Substitutions in a minibinder against the putative HNH nuclease YajD

The starting design is a 65-residue minibinder that rests its second and third helices against the putative HNH nuclease YajD.

Target sequence: MAMKPLRPCRHPGCPELTREGYCPRHKPKRAGRRVSAQWHGWYSLPVWTGDLRPNQLMREPWCRECARRGIRTRATVVDHIQPHRGNWARFIDRDNLQSLCKSCHDRKTALEMAAEKRQNRGHF

Starting binder sequence: SRLERMIRYAERLRDKYAGGPNAPPYETLVEVARKARRALEQGDYADARFLMNLARSIIDSLRKQ

Predicted structure:
């Protein structure tokens, strides 16, 4: 169960199955340019690495979710409270950031993925 | 002032890319820069400094792309 499931290649209309998002034919060429998923590179930008992330950890150094439970845990992840989904204004919105430990971040991500599947599955 | 120059620069970029596929970041840049001016006028110097730094980081990020 540790392996990623096979999924269709992310290129529109491509039938190939892959564990890596794109089949070998549709892998982005040149070194890490991700033309089809514009926000994947956003976390490498100066606005994130040099401003939003470090300032959020300075402002709120403890995991917010652990703090709600009365537990003091150092934060190591800066998380968007509402997923930005490629919306630049949401991405850079200081008020849409929270500090989490890795465990709480992973759990939130899992819950968001589960909720998306239920919403998609529940459509009639 | 530096802030006024930044605002004018941001407005030129917004106008240059208006209607194009990359317009939203430039619109956001103008909004952030103008908020920085408002914070400075209201005496909220900490927020003004934060917003000016954010605007510069947006500019740097747009140049990298």
């Amino acid at each position: 169960m540790a392996m990623k499931p096979l999924r269709p290649c992310r290129h529109p209309g491509c039938p190939e199955l892959t564990r890596e998002g794109y089949c070998p034919r549709h892998k982005p060429k040149r070194a890490g340019r991700r033309v089809s998923a514009q926000w994947h590179g956003w976390y490498s930008l100066p606005v994130w690495t040099g401003d939003l992330r470090p300032n959020q950890l300075m402002r709120e150094p403890w995991c917010r979710e652990c703090a709600r439970r009365g537990i003091r845990t150092r934060a190591t992840v800066v998380d968007h409270i509402q997923p930005h989904r490629g919306n630049w204004a949401r991405f850079i919105d200081r008020d849409n950031l929270q500090s989490l430990c890795k465990s709480c971040h992973d759990r939130k991500t899992a819950l968001e993925m589960a909720a998306e599947k239920r919403q998609n599955r529940g459509h009639f | 002032s530096r802030l006024e120059r930044m605002i004018r620069y941001a407005e030129r970029l917004r106008d240059k890319y208006a209607g194009g596929p990359n317009a939203p970041p430039y619109e956001t840049l103008v909004e952030v820069a103008r908020k920085a001016r408002r914070a400075l006028e209201q005496g909220d110097y900490a927020d003004a400094r934060f917003l000016m730094n954010l605007a510069r980081s947006i500019i740097d990020s747009l140049r990298k792309q």

From binder helix 2, P25 and T28 lean on target W88, and T28 also meets target I92. On helix 3, binder D47 forms a salt bridge with target R94, binder F50 lies against that same arginine, and binder L54 covers target L52. Further along, binder S57, D60, S61 and K64 face target L45, P46, V47 and D51.

All structures and binding changes described here are the predictions of a computational model, not laboratory observations. Each mutant is made from and compared with the template, the best design so far, which at first is the starting design.

1. Binder K64 rests against target P46. What happens when K64N replaces it with a shorter, neutral side chain?

Prediction: Predicted affinity is essentially unchanged, and the template keeps K64. N64 only grazes target P46, which suggests that this contact near the binder's end contributes little.

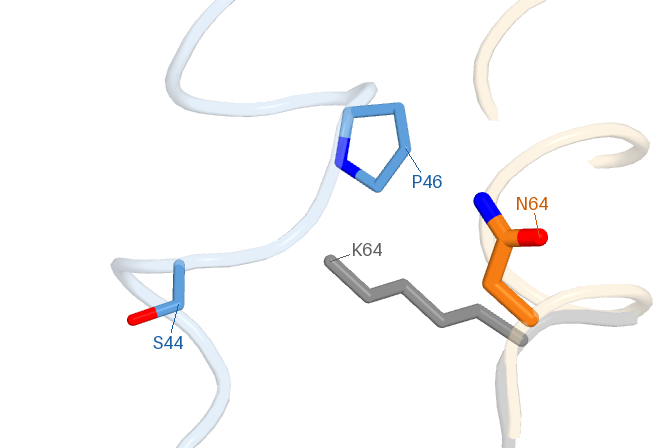
K64N is shown beside target S44 and P46, with the old side chain in gray, the new one in orange and target residues in blue. In every panel, a dashed line is a polar contact in that particular model; the discussion ignores those that don't recur across predictions.

2. The ring of binder F50 lies against target R94. How does F50Y, which adds a hydroxyl, fare?

Prediction: The mutant is a poorer predicted binder. It has no reliable modelled placement, so the cause is uncertain, but the hydroxyl may crowd the site or lose water without finding a hydrogen-bond partner.

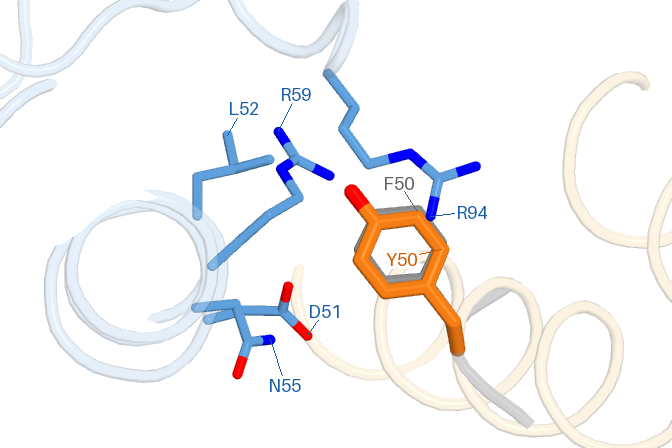
F50Y is laid onto the template's pose near target D51, L52, N55, R59 and R94.

3. Binder T28 touches target W88 and I92. What does the large indole of T28W do here?

Prediction: Predicted affinity decreases. The model cannot place this mutant with confidence. Although tryptophan often suits nonpolar neighbours, it is probably too large for the space that threonine occupies.

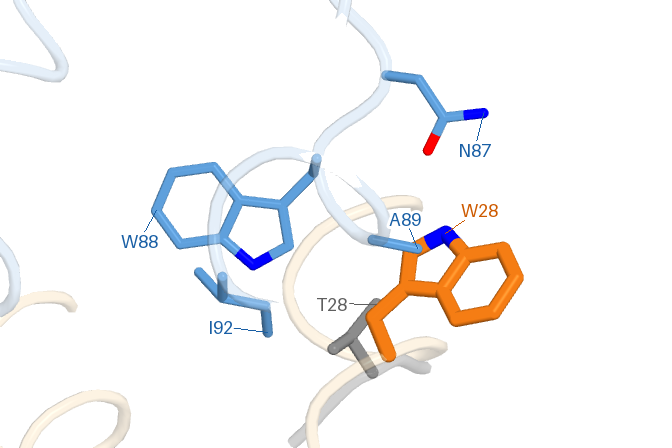
T28W is shown with target N87, W88, A89 and I92.

4. T28F puts a phenyl ring where binder T28 meets target W88 and I92. How does it compare with threonine?

Prediction: It comes out behind in the prediction, and T28 stays. The binding arrangement is again uncertain. The two aromatic mutants together suggest limited room, though the loss of threonine's hydroxyl or branched shape could also matter.

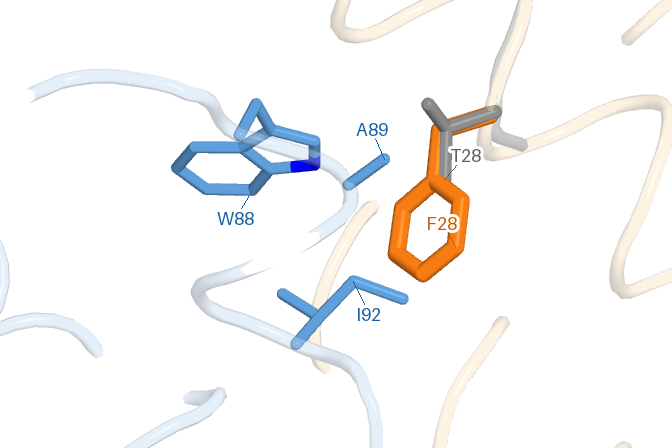
T28F is overlaid on the template's pose beside target W88, A89 and I92.

5. Binder I58 lightly brushes target V47, W88 and I92. What follows when I58V trims it by one carbon?

Prediction: The mutant comes out about level in the prediction, so I58 is retained. V58 brushes the same residues, while binder D60 loses its contact with target P46. Valine presumably preserves enough of the branched, nonpolar character of isoleucine.

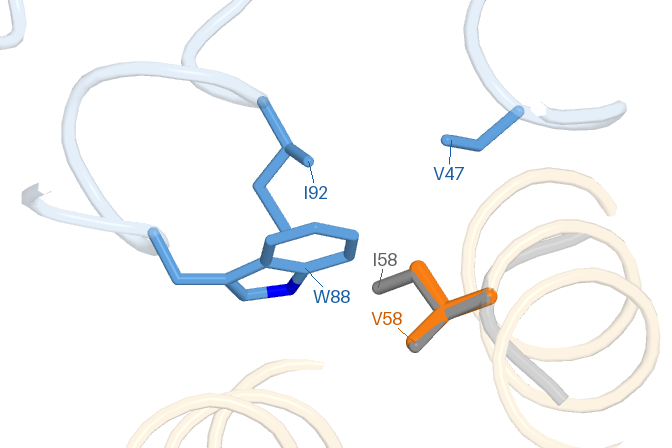
I58V is shown near target V47, W88 and I92, with the template laid onto the mutant's pose.

6. Binder P24, in helix 2, makes no lasting contact with the target. What is the effect of P24D?

Prediction: Predicted affinity increases, and this mutant becomes the template. D24 has no lasting target contact either, so the contacts do not explain the gain. Aspartate often stabilizes the beginning of a helix, which makes an effect on the binder's own structure one possibility.

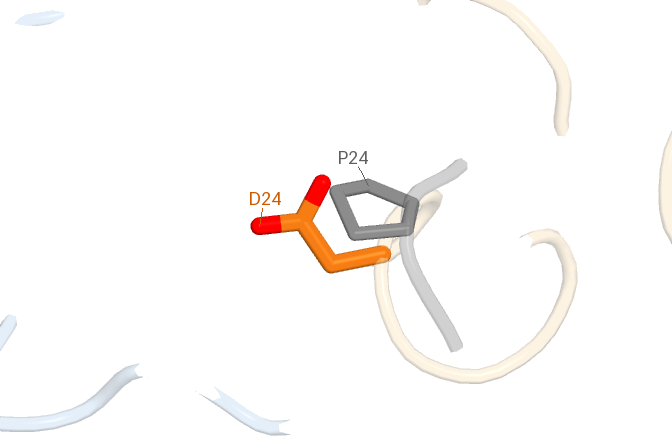
P24D is shown with no target residue close enough to be drawn.

7. Binder S61 nestles against target L45 and V47 and hydrogen-bonds to the backbone of V47. How does the nonpolar substitution S61V fare?

Prediction: It is predicted to impair binding severely. No dependable complex emerges. Valine has no hydroxyl to offer the target backbone, and its branching may also crowd a close approach between the chains.

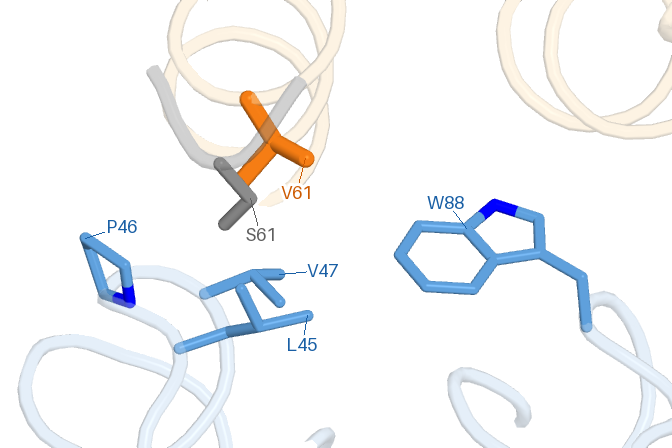
S61V is shown with target L45, P46, V47 and W88.

8. Binder L54 sits against target L52. What does a carboxylate do there in L54D?

Prediction: The mutant is a far poorer predicted binder, with no well-defined position on the target. The likely costs are the loss of leucine-to-leucine packing and the burial of a negative charge near target D51.

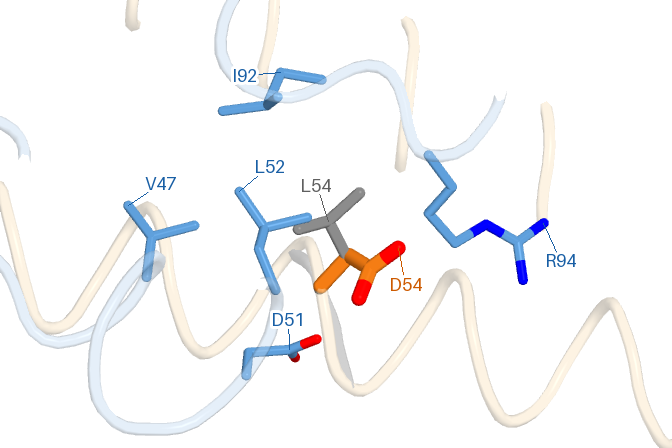
L54D is laid onto the template's pose among target V47, D51, L52, I92 and R94.

9. In the current template, binder I58 leans on target W88. How does I58D compare?

Prediction: Predicted affinity decreases sharply. The model settles on no convincing arrangement. Since valine is tolerated here, the trouble probably lies less in shortening the side chain than in placing a charge against a nonpolar surface.

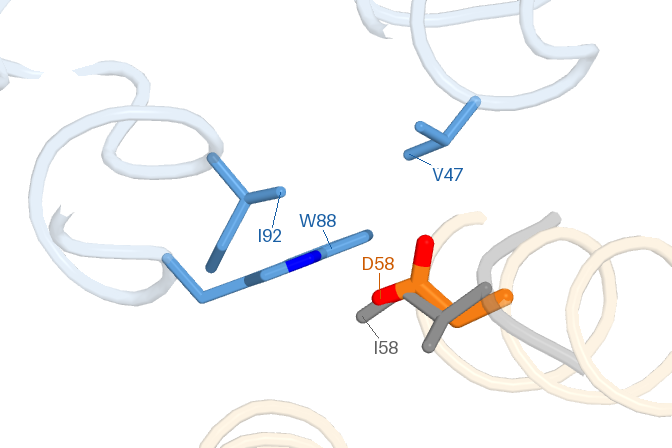
I58D is overlaid on the template's pose near target V47, W88 and I92.

10. Binder S61 contacts target L45 and V47, with a hydrogen bond to the V47 backbone. What happens when S61A removes only the hydroxyl?

Prediction: The mutant comes out far behind in the prediction and cannot be placed reliably. Alanine is too small to cause crowding, so the missing hydrogen bond is the simplest explanation that covers both it and valine.

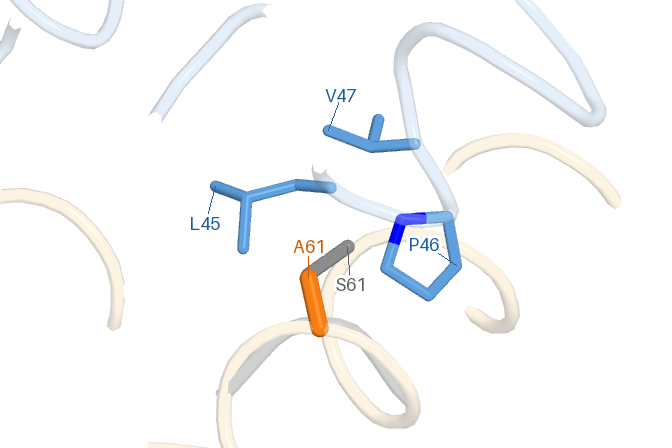
S61A is laid onto the template's pose beside target L45, P46 and V47.

11. Binder K64 still lies against target P46. What does the imidazole ring of K64H change?

Prediction: Predicted affinity stays about where it is, and the substitution is not carried forward. H64 makes no persistent target contact. As with asparagine, loosening the contact with target P46 appears to cost little.

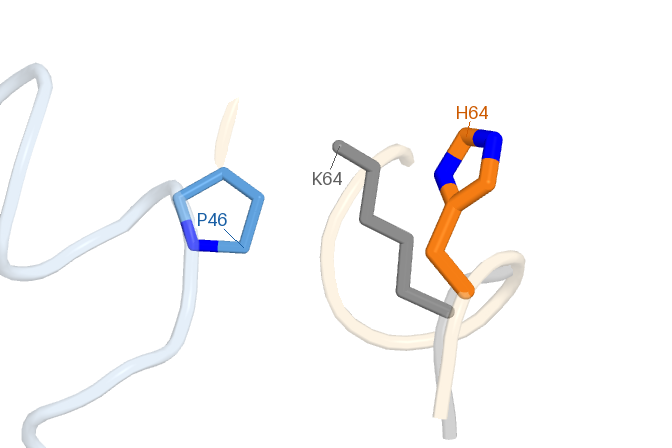
K64H is shown with target P46.

12. Binder D60 also touches target P46. What is the result of reversing its charge with D60R?

Prediction: The substitution is predicted to improve binding and joins P24D in the template. R60 rests on the same proline, with no new salt bridge to account for the gain. Its longer side chain may cover the ring better, and arginine generally suits a helix better than aspartate does.

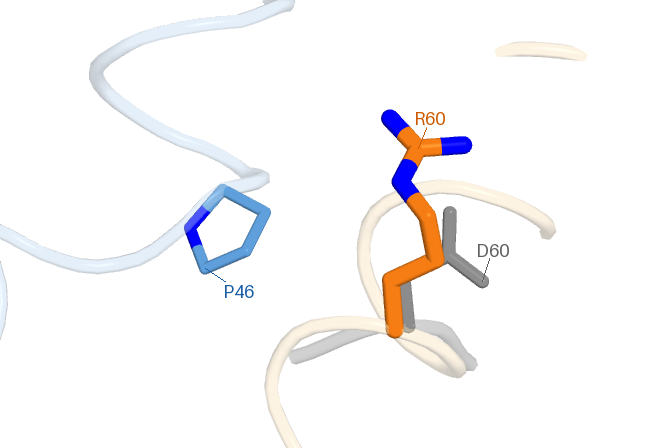
D60R is shown with target P46.

13. Binder S57 fits against target V47 and D51 and hydrogen-bonds to D51. How does S57K, with its long, positive side chain, fare?

Prediction: It is predicted to diminish binding, so S57 stays. K57 stretches across target P46, V47, G50 and D51, and binder D24 gains a hydrogen bond to the backbone of target W88. However, the hydrogen bond to target D51 is gone and no salt bridge replaces it. Serine's compact, specific fit seems to be worth more than the broader contact.

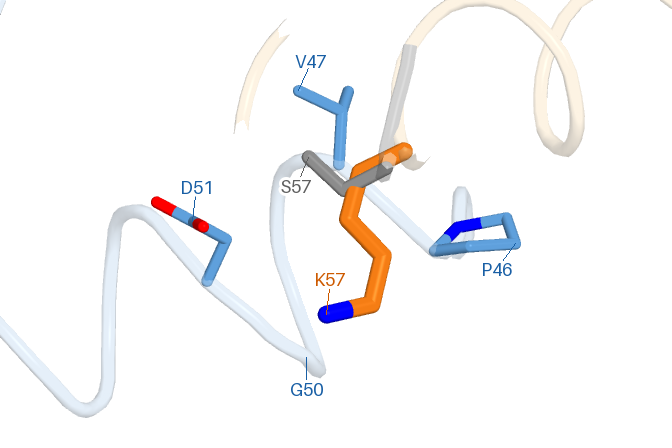
S57K is shown with target P46, V47, G50 and D51.

14. Binder I58 meets the ring of target W88. What happens when I58F makes this position aromatic?

Prediction: Predicted affinity decreases greatly, and the modelled complex is unreliable. Taken with the valine and aspartate mutants, this suggests that the site needs a nonpolar side chain of modest size and cannot accommodate a rigid ring.

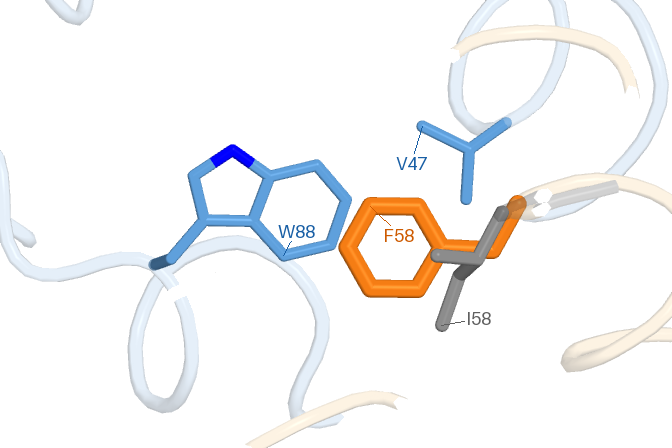
I58F is overlaid on the template's pose near target V47 and W88.

15. Binder P25 lies against target W88. What is the effect of the longer, polar side chain in P25Q?

Prediction: The mutant is a far better predicted binder and becomes the template. Q25 keeps the contact with target W88, and binder Q65, at the end of the chain, now reaches target L45. Glutamine may fit the indole better, or removing proline may let helix 2 adjust and the whole binder seat more closely. The contacts do not distinguish these explanations.

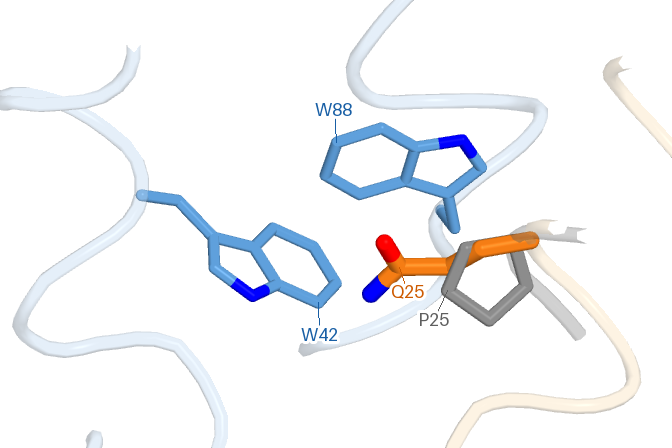
P25Q is shown with target W42 and W88.

16. Binder L54 covers target L52 and now also makes a backbone hydrogen bond to target D51. How does L54Y compare?

Prediction: It comes out far behind in the prediction, with no trustworthy placement. Tyrosine is probably too bulky here. Together with the aspartate mutant, this points to a need for both leucine's size and its nonpolar character.

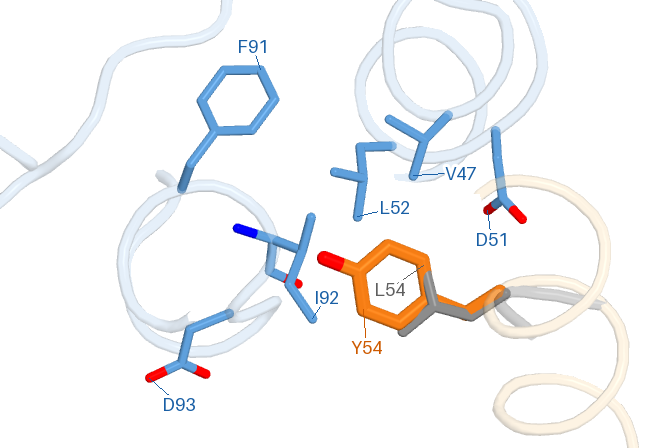
L54Y is laid onto the template's pose among target V47, D51, L52, F91, I92 and D93.

17. Binder S61 still touches target L45 and V47 and bonds to the V47 backbone. What does S61A do in a template that now carries D60R and P25Q?

Prediction: It is again predicted to impair binding severely, and S61 stays. The binder shifts, leaving A61 without a stable target contact. Binder L54 loses its backbone hydrogen bond to target D51, binder S57 its packing against D51, and binder R60 its contact with target P46. The serine hydroxyl thus appears to help hold much of helix 3 in position.

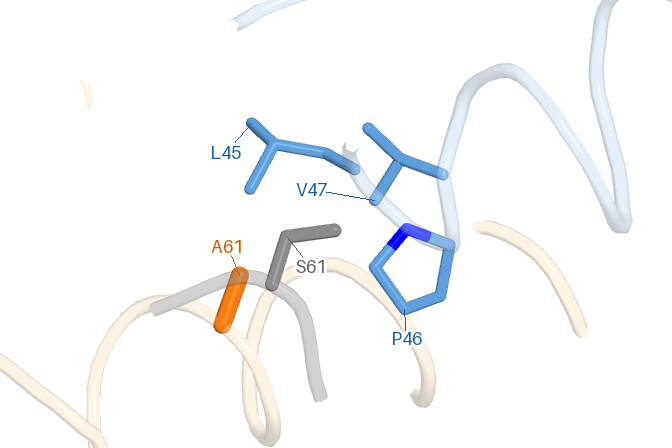
S61A is shown with target L45, P46 and V47.

The best design overall carries P24D, P25Q and D60R. It is a far better predicted binder than the starting design, and its interface is modelled with confidence.

Final binder sequence: SRLERMIRYAERLRDKYAGGPNADQYETLVEVARKARRALEQGDYADARFLMNLARSIIRSLRKQ

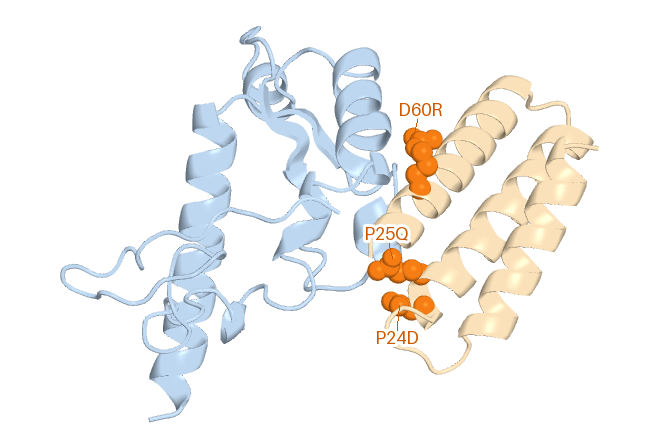
The final complex is shown with the target in pale blue, the binder in pale orange and the side chains from P24D, P25Q and D60R as orange spheres.

Against this target, the predictions favor a closely fitted helix 3 with small polar and medium aliphatic side chains. Binder position 61 calls for serine to bond to the backbone of target V47, and position 57 for serine to bond to target D51. Leucine suits position 54, against target L52, and isoleucine or valine suits position 58, near target W88. Beside target R94, phenylalanine is preferred to tyrosine at binder position 50, while the salt bridge from binder D47 persists but is untested.

On helix 2, the predictions favor glutamine at binder position 25 and threonine at 28, both against target W88, along with aspartate at 24, which probably acts indirectly. Near target P46, arginine is preferred to aspartate at binder position 60, whereas 64 tolerates lysine, asparagine or histidine. The changes to avoid in the binder, by these predictions, are aromatic rings at 28, 54 and 58, negative charge at 54 and 58, lysine at 57, and loss of the hydroxyl at 61.